# Substitutions in a minibinder modelled against RaiA

The target was the bacterial ribosome-associated translation inhibitor RaiA: MEIPLQINFRNMEPSAAVEARVREKAKKLEQYVHHLTSCRVVVEAPHRHQRKGNIYHVRIEMGVPRKPELVVSNEREENHAHEDVYIAIRDAFATAERQLRNYSEKMEGKTNRRLPPDPGS

The starting binder had 88 residues: SEDYLSIEVRPVTREGGEKEIEVLVRYTSPGYTVSYEFLFEVSNFSALPEVFLRFARYFNHPLGEAFLRAIEKIDKGNPVAVYEIPLD

Modelled complex:
């Protein structure tokens, strides 16, 4: 990964599989957009007697040029699919990708030219 | 090698007066940091050996001695204890 990556797992046993999945998702995020300058991911396992049940919380903080960090979090959501850590990670990174694409479109849209279709289509 | 492990221990007091210890184990390398963070209630020290065995296995490095030294510094009133362990 060409940019700095920080991962913090809270209240979780170490797992090579979960760590690899977060690293993979972060690496793909960088490959899709050219504006990312840093990435920090926090994954928190549910605590006993937690008010929002057994939900994993995922937060992604993304450094971008000339603007405040872009932030993704499911901390205010009650989505029981996020009792699976892999689903929580997948959904957080899907949202992060959308935010970065929106950021990129706004920067490019200010030049007022219609963009060519994405080369992957 | 520029890789290292670190252990950070910090006392935490909750609003209810409950005393906890925050333990963070961090692996650091060029461009990449991963950390694992736990809160332990002071009244539940029986969980400590199991947690350190899991981290020692995961990082393939014994951590028990560094943790005990960090706890001693906290007991002596230091607001945080940090130990760094260079990796080869």
């Amino acid at each position: 990964m060409e940019i700095p990556l920080q991962i913090n797992f809270r209240n979780m046993e170490p797992s090579a599989a979960v760590e690899a999945r977060v690293r993979e998702k972060a690496k793909k995020l960088e490959q899709y957009v050219h504006h990312l300058t840093s990435c920090r991911v926090v994954v928190e396992a549910p605590h006993r007697h937690q008010r929002k049940g057994n939900i994993y919380h995922v937060r992604i903080e993304m450094g971008v040029p000339r603007k405040p960090e872009l932030v993704v979090s499911n901390e205010r959501e009650e989505n029981h699919a996020h009792e699976d850590v892999y689903i929580a990670i997948r959904d957080a990174f899907a949202t992060a990708e959308r935010q970065l694409r929106n950021y990129s479109e706004k920067m490019e849209g200010k030049t007022n030219r219609r963009l060519p279709p994405d080369p992957g289509s | 090698s520029e890789d290292y492990l670190s252990i950070e221990v910090r006392p935490v007091t909750r609003e209810g007066g409950e005393k906890e210890i925050e333990v963070l184990v961090r692996y650091t390398s060029p461009g990449y940091t991963v950390s694992y963070e736990f809160l332990f209630e002071v009244s539940n020290f029986s969980a400590l050996p199991e947690v350190f065995l899991r981290f020692a296995r995961y990082f393939n490095h014994p951590l028990g001695e560094a943790f005990l030294r960090a706890i001693e510094k906290i007991d002596k009133g230091n607001p945080v204890a940090v130990y760094e362990i260079p990796l080869d």

The site comprised a target strand (L5 to R10), the following loop (N11 to S15) and a helix bearing A16, E19 and R23. The binder's third strand paired with the target strand through backbone hydrogen bonds, while its first helix lay against the loop.

All structures were computed, and every effect reflects a model's rating of the predicted interface rather than a measurement. Each mutant was built from and compared with the template, the best design up to that point.

## Y36F + Y58R

Binder Y36, on the pairing strand, rested against target F9 and P14, while Y58, on the first helix, covered target P14, S15 and A16. Both hydrogen-bonded to target E19. With Y36F + Y58R, predicted affinity fell sharply. F36 kept its packing, R58 turned to a salt bridge with target E13, and neither reached E19. The lost bonds and the uncovered loop may both have contributed.

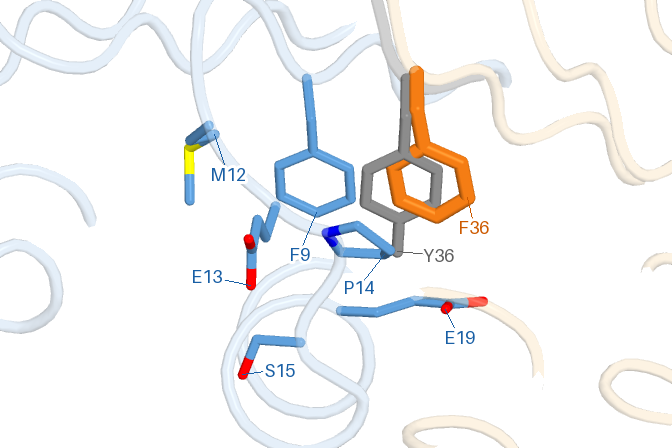
Y36F near target F9, P14 and E19, with the old side chain in gray, the new one in orange and target residues in blue. The close-ups each come from a single predicted structure, whose polar contacts are dashed; the text counts only contacts that most of the models share.

## F38Y + F55Y

Binder F38 lay against target N11 and M12, and F55 against target P14. Exchanging both for tyrosine left the prediction essentially level. The rings kept the same partners, so the added hydroxyls were apparently tolerated without finding a use.

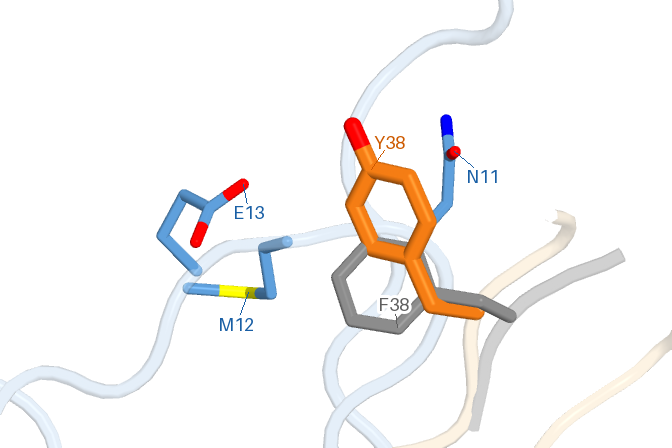
F38Y beside target N11, M12 and E13.

## V34I + E37K

On the pairing strand, V34 touched target I7, F9 and E19. E37 bonded to target N8 and the backbone of F9 and N11, and formed a salt bridge with target R10. The mutant came out far behind in the prediction, with no reliable placement on the target. Lysine facing arginine would turn attraction into repulsion, although the bulkier I34 may have added to the damage.

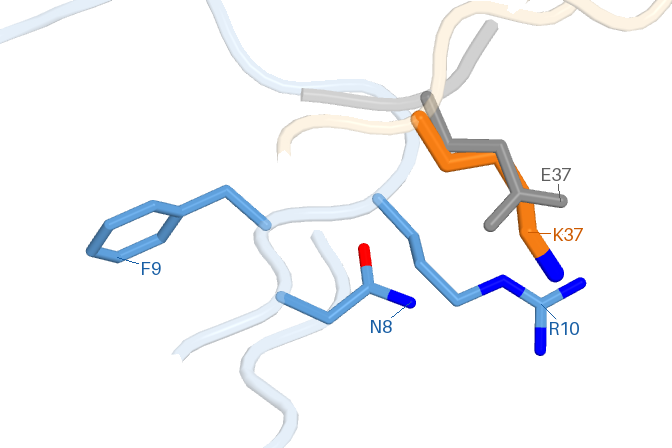
E37K, overlaid on the template's pose, with target N8, F9 and R10.

## V34I + A81F

Here the enlargement of V34, beside target I7, F9 and E19, was paired with A81F on the fourth strand, where alanine had no steady target contact. The pair was predicted to diminish binding. I34 kept the same neighbours and F81 stayed off the interface, but binder Y36 lost its hydrogen bond to target E19. Crowding by isoleucine was one possible cause, and an effect of F81 on the fold another.

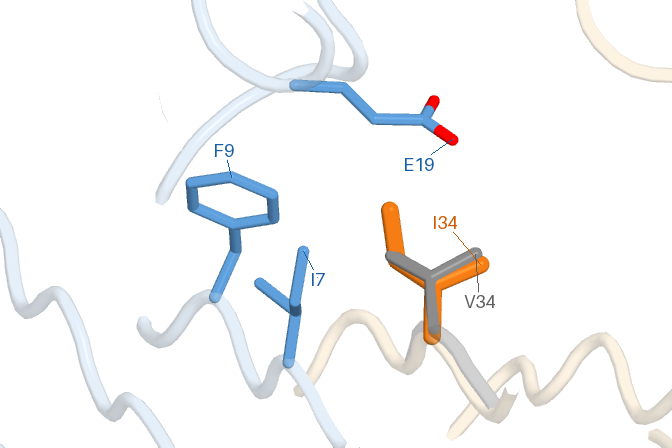
V34I among target I7, F9 and E19.

## Y32A + Y58R

Binder Y32 lay across target L5, I7 and R23, and Y58 across target P14 to A16, each hydrogen-bonding to target E19. Replacing them with alanine and arginine gave a mutant that scored far below the template. The model could not settle on a pose, plausibly because aromatic anchors had been removed from both sides of E19.

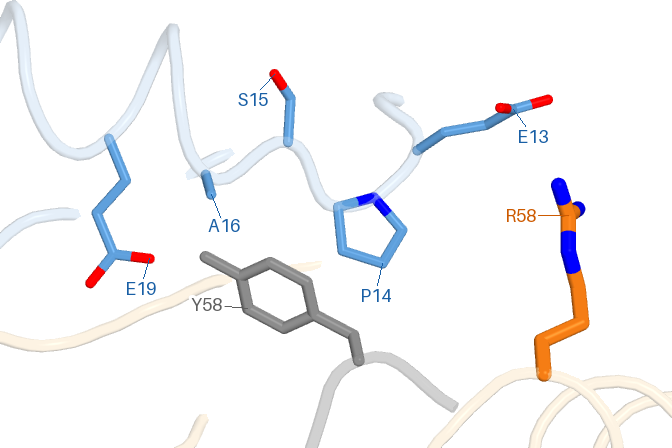
Y58R, overlaid on the template's pose, near target P14, A16 and E19.

## Y32R

Binder Y32, with its packing on target L5, I7 and R23 and its bond to E19, was changed alone to arginine. Predicted affinity dropped steeply. The binder shifted, R32 only grazed target M1, and binder G31 and T33 lost backbone bonds to target L5 and I7. New contacts, including a salt bridge from binder E20 to target R48, did not compensate. A flexible cation probably suited neither the hydrophobic patch nor the neighbouring R23.

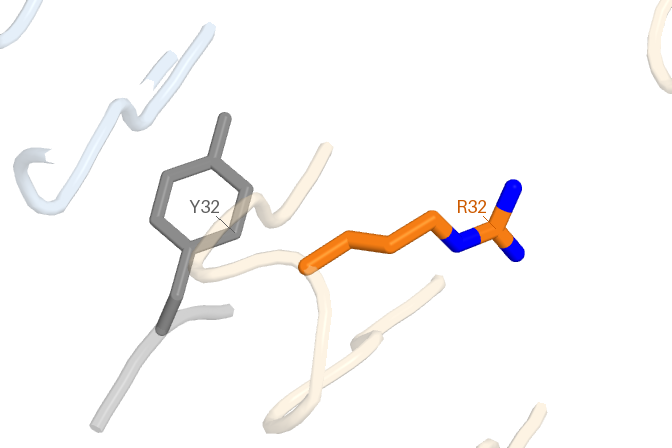
Y32R, with the old binder overlaid on the new pose and no target residue near enough to draw.

## Y32M + Y36P

These substitutions replaced the strand tyrosines that covered target L5, I7 and R23 (Y32) and F9 and P14 (Y36), both bonded to target E19. In the prediction the mutant fell far behind, and no dependable complex emerged. Neither new side chain could donate a hydrogen bond to E19, and proline, lacking a backbone NH, may also have distorted the strand.

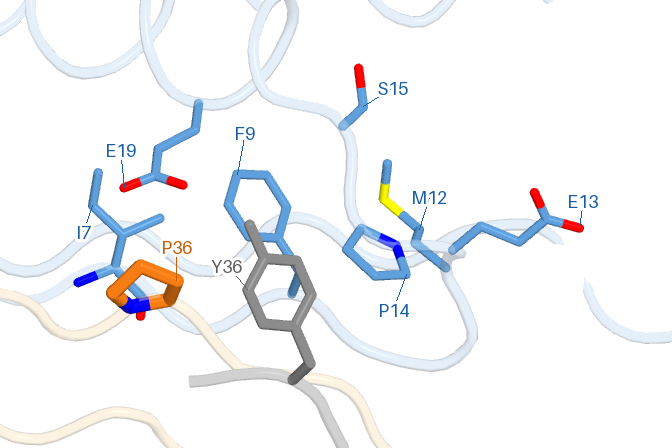
Y36P, overlaid on the template's pose, near target F9, P14 and E19.

## L39D + Y58H

Binder L39, on the third strand, had no steady target contact, whereas Y58 covered target P14 to A16 and bonded to E19. This mutant came out ahead in the prediction and became the template. H58 still lay on P14 and A16 but showed no bond to E19, D39 stayed off the target, and binder E37 lost its packing on target R10. The contacts did not explain the gain, which could have come from either substitution.

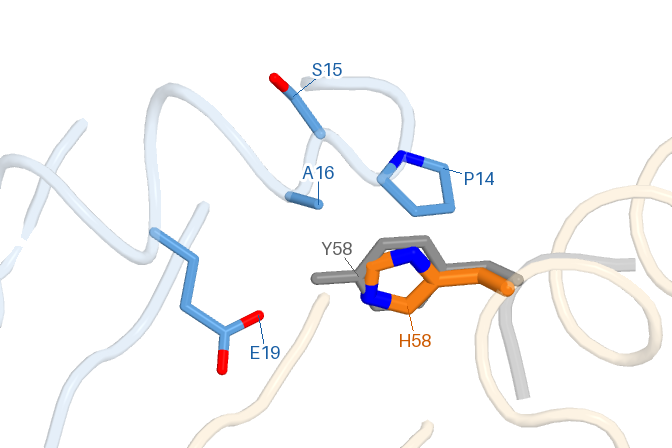
Y58H beside target P14, S15, A16 and E19.

## R54K + F55D

On the first helix, R54 formed a salt bridge with target E13 and F55 rested on target P14. R54K + F55D was predicted to diminish binding greatly. K54 lost steady contact, and although D55 still touched P14, binder H58 no longer did. Binder E37 also lost its salt bridge to target R10, and new polar contacts elsewhere did not make up the deficit. Lysine's shorter reach and a carboxylate against nonpolar proline were both plausible causes.

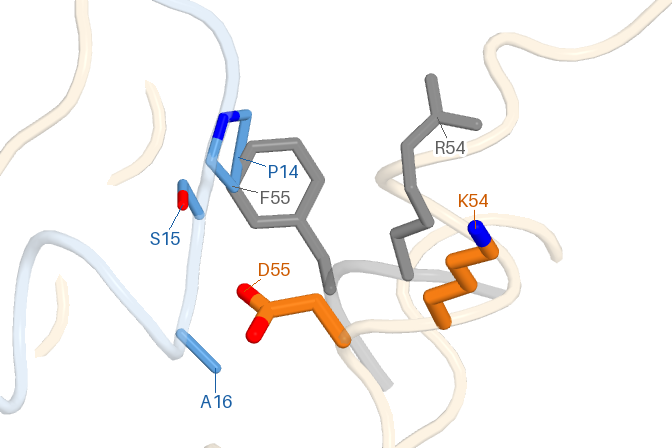
R54K + F55D near target P14, S15 and A16, with the old binder overlaid on the new pose.

## G31V + V34Y

G31, in the loop before the pairing strand, made a backbone bond to target L5, and V34 sat against target I7, F9 and E19. With both enlarged, the mutant scored well below the template and had no convincing pose. Tyrosine was probably too large for valine's space between the target's strand and helix, though the substitutions were not separated.

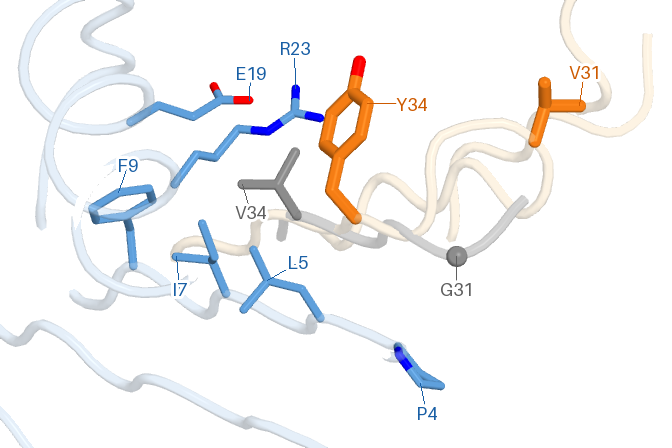
G31V + V34Y, overlaid on the template's pose, near target L5, I7, F9 and E19.

## F38N + V80E

In this template F38 only brushed target N11, and the loop residue V80 had no steady target contact. Predicted affinity hardly moved after F38N + V80E, so the template was retained. N38 lay against N11 and hydrogen-bonded to the backbone of target M12, while E80 stayed clear. Position 38 thus appeared not to need a ring.

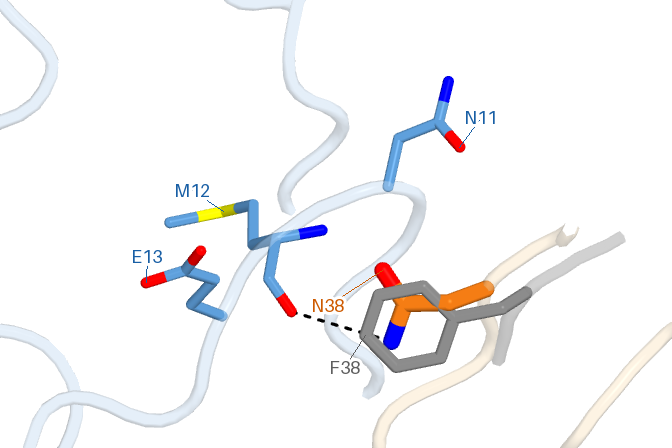
F38N beside target N11, M12 and E13.

## T33I + H58M

Binder T33 paired through its backbone with target L5 and I7, and H58 touched target P14 and A16. The prediction put this mutant behind the template. Yet I33 kept the backbone bonds and touched target Q6, and M58 spanned P14, S15 and A16. The added contacts offered no explanation for the loss, and this pair alone could not locate its source.

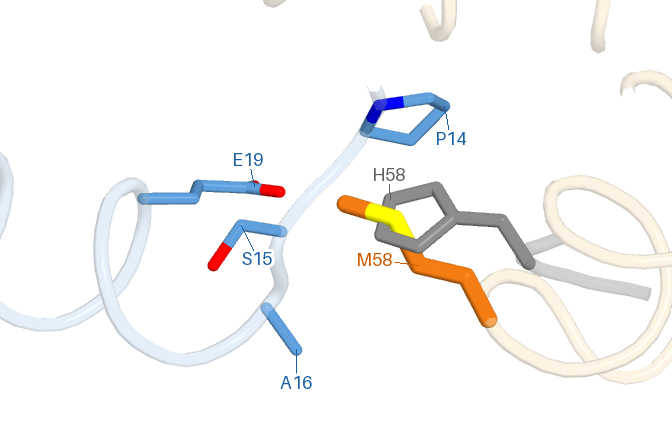
H58M against target P14, S15 and A16, with E19 nearby.

## S35T + K73R

S35 made backbone bonds to target I7 and F9 and a further hydrogen bond to target N8, while K73, on the second helix, had no steady target contact. The mutant scored on a par with the template and was not kept. T35 preserved the strand pairing without the N8 bond, R73 stayed off the target, and binder E37 regained its packing on target R10. The N8 bond therefore seemed dispensable.

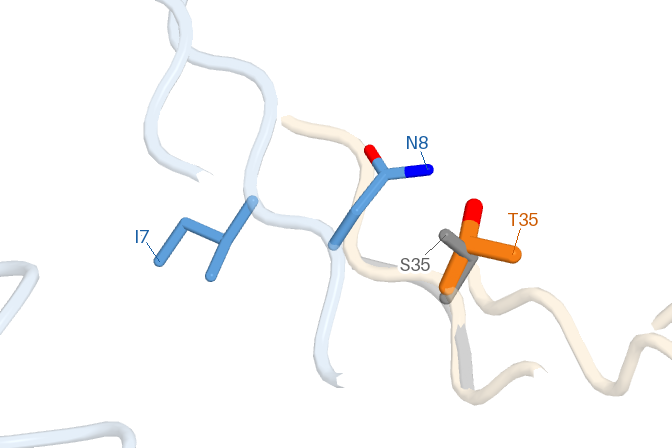
S35T next to target I7 and N8.

## Y32R + Y36A

Binder Y32 covered target L5, I7 and R23, Y36 now touched target F9, E13 and P14, and both bonded to target E19. Their replacement caused a large fall in predicted affinity. R32 formed a salt bridge with E19 but lost the tyrosine's packing, and A36 reached only P14. Charge pairing apparently could not replace the rings' broad contact.

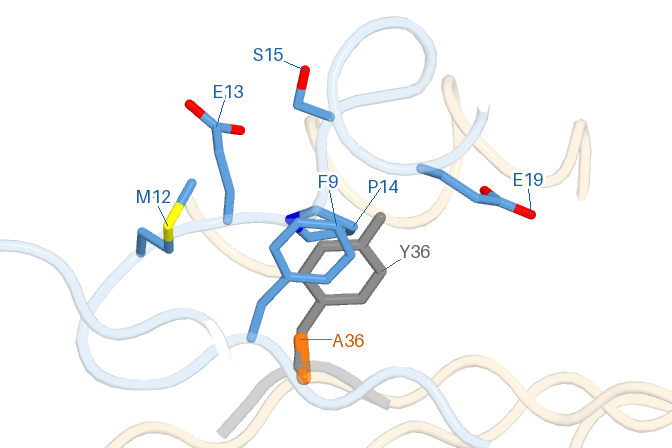
Y36A near target F9, P14 and E19.

## V51R

V51, on the binder's first helix, had no steady contact with the target. Arginine there made no appreciable difference to the prediction and was not carried forward. R51 did form a salt bridge with target E13, but binder R54 already served that residue in the template, and an extra exposed ion pair may have been worth little.

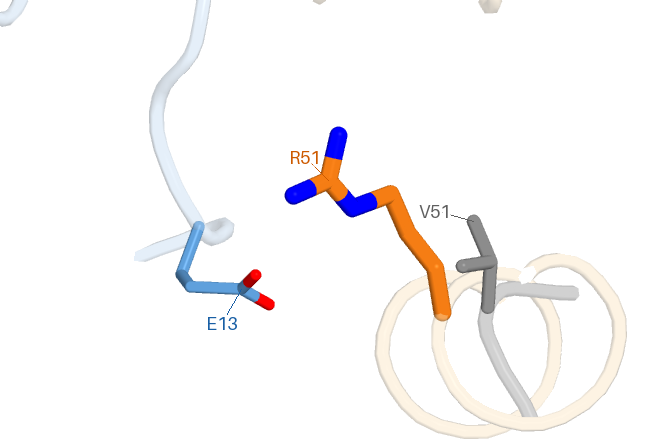
V51R and target E13.

## T33I

The substitution of T33, whose backbone paired with target L5 and I7, was now made alone. Predicted affinity fell. I33 again kept the pairing and touched target Q6, so T33I could account for the earlier loss alongside H58M. A wholly nonpolar side chain may have suited the polar Q6 less well than threonine did.

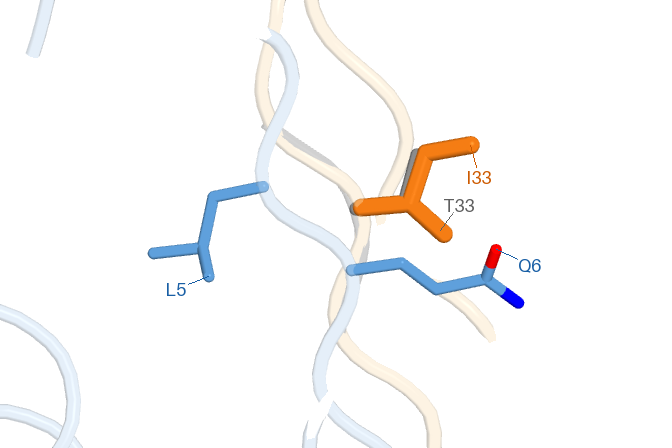
T33I beside target L5 and Q6.

## G31T

Binder G31, whose contact was a backbone bond to target L5, was changed alone to threonine. This was predicted to boost binding, and the mutant became the template. T31 made the same bond and no new steady contact. Threonine is less flexible than glycine and favors extended conformations, so it may have steadied the start of the pairing strand.

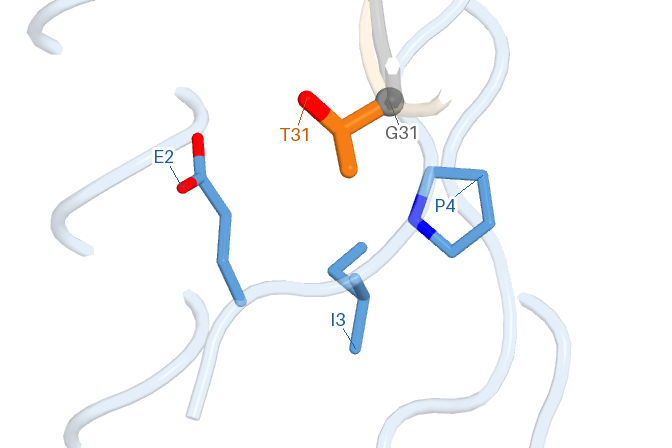
G31T near target E2, I3 and P4.

## T33I + V34I

In the new template T33 paired with target L5 and I7 and also touched Q6, while V34 met target I7, F9 and E19. The double isoleucine mutant came out behind in the prediction. I33 touched target P4 instead of Q6, and I34 kept its partners. Binder Y36 gained packing on target E19, but Y32 lost both its I7 contact and its E19 bond. Added bulk may have displaced Y32, although T33I had already been unfavorable alone.

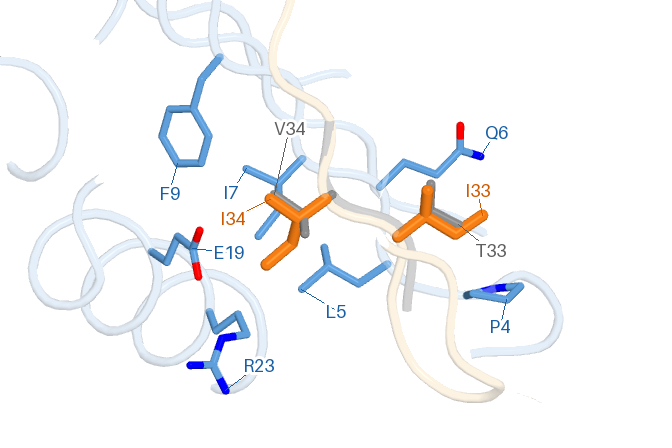
T33I + V34I with target P4 to I7, F9, E19 and R23.

## The resulting design

The best design carried G31T + L39D + Y58H and scored above the starting binder: SEDYLSIEVRPVTREGGEKEIEVLVRYTSPTYTVSYEFDFEVSNFSALPEVFLRFARHFNHPLGEAFLRAIEKIDKGNPVAVYEIPLD

Its interface was predicted with confidence. In this model binder H58 covered target P14 to A16 and did hydrogen-bond to E19, and binder E41 formed a salt bridge with target R48.

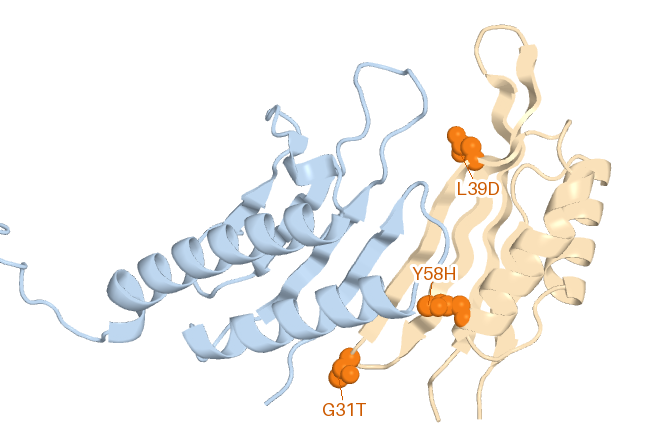
The final complex, with the target in pale blue, the binder in pale orange and side chains that differ from the start as orange spheres.

## What the predictions favored at this site

The predictions favored an unbroken binder strand pairing with target L5, I7, F9 and N11. Its main anchors appeared to be Y32 and Y36, whose rings covered target L5, I7, F9 and P14 while bonding to E19. Only position 32 was tested alone, but every mutant lacking either tyrosine fell far behind. Threonine was preferred to glycine at 31 and to isoleucine at 33, and every mutant enlarging V34 lost ground.

Paired substitutions also pointed to an acid at 37 facing target R10, arginine at 54 facing target E13, and rings at 55 and 58 over target P14, with histidine at 58 favored in combination with D39. Positions 35, 38 and 51 tolerated the changes tried. The predictions argued against proline in the strand, extra bulk at 33 and 34, like charge opposite R10, and trading aromatic packing for charged side chains, even when a new salt bridge formed.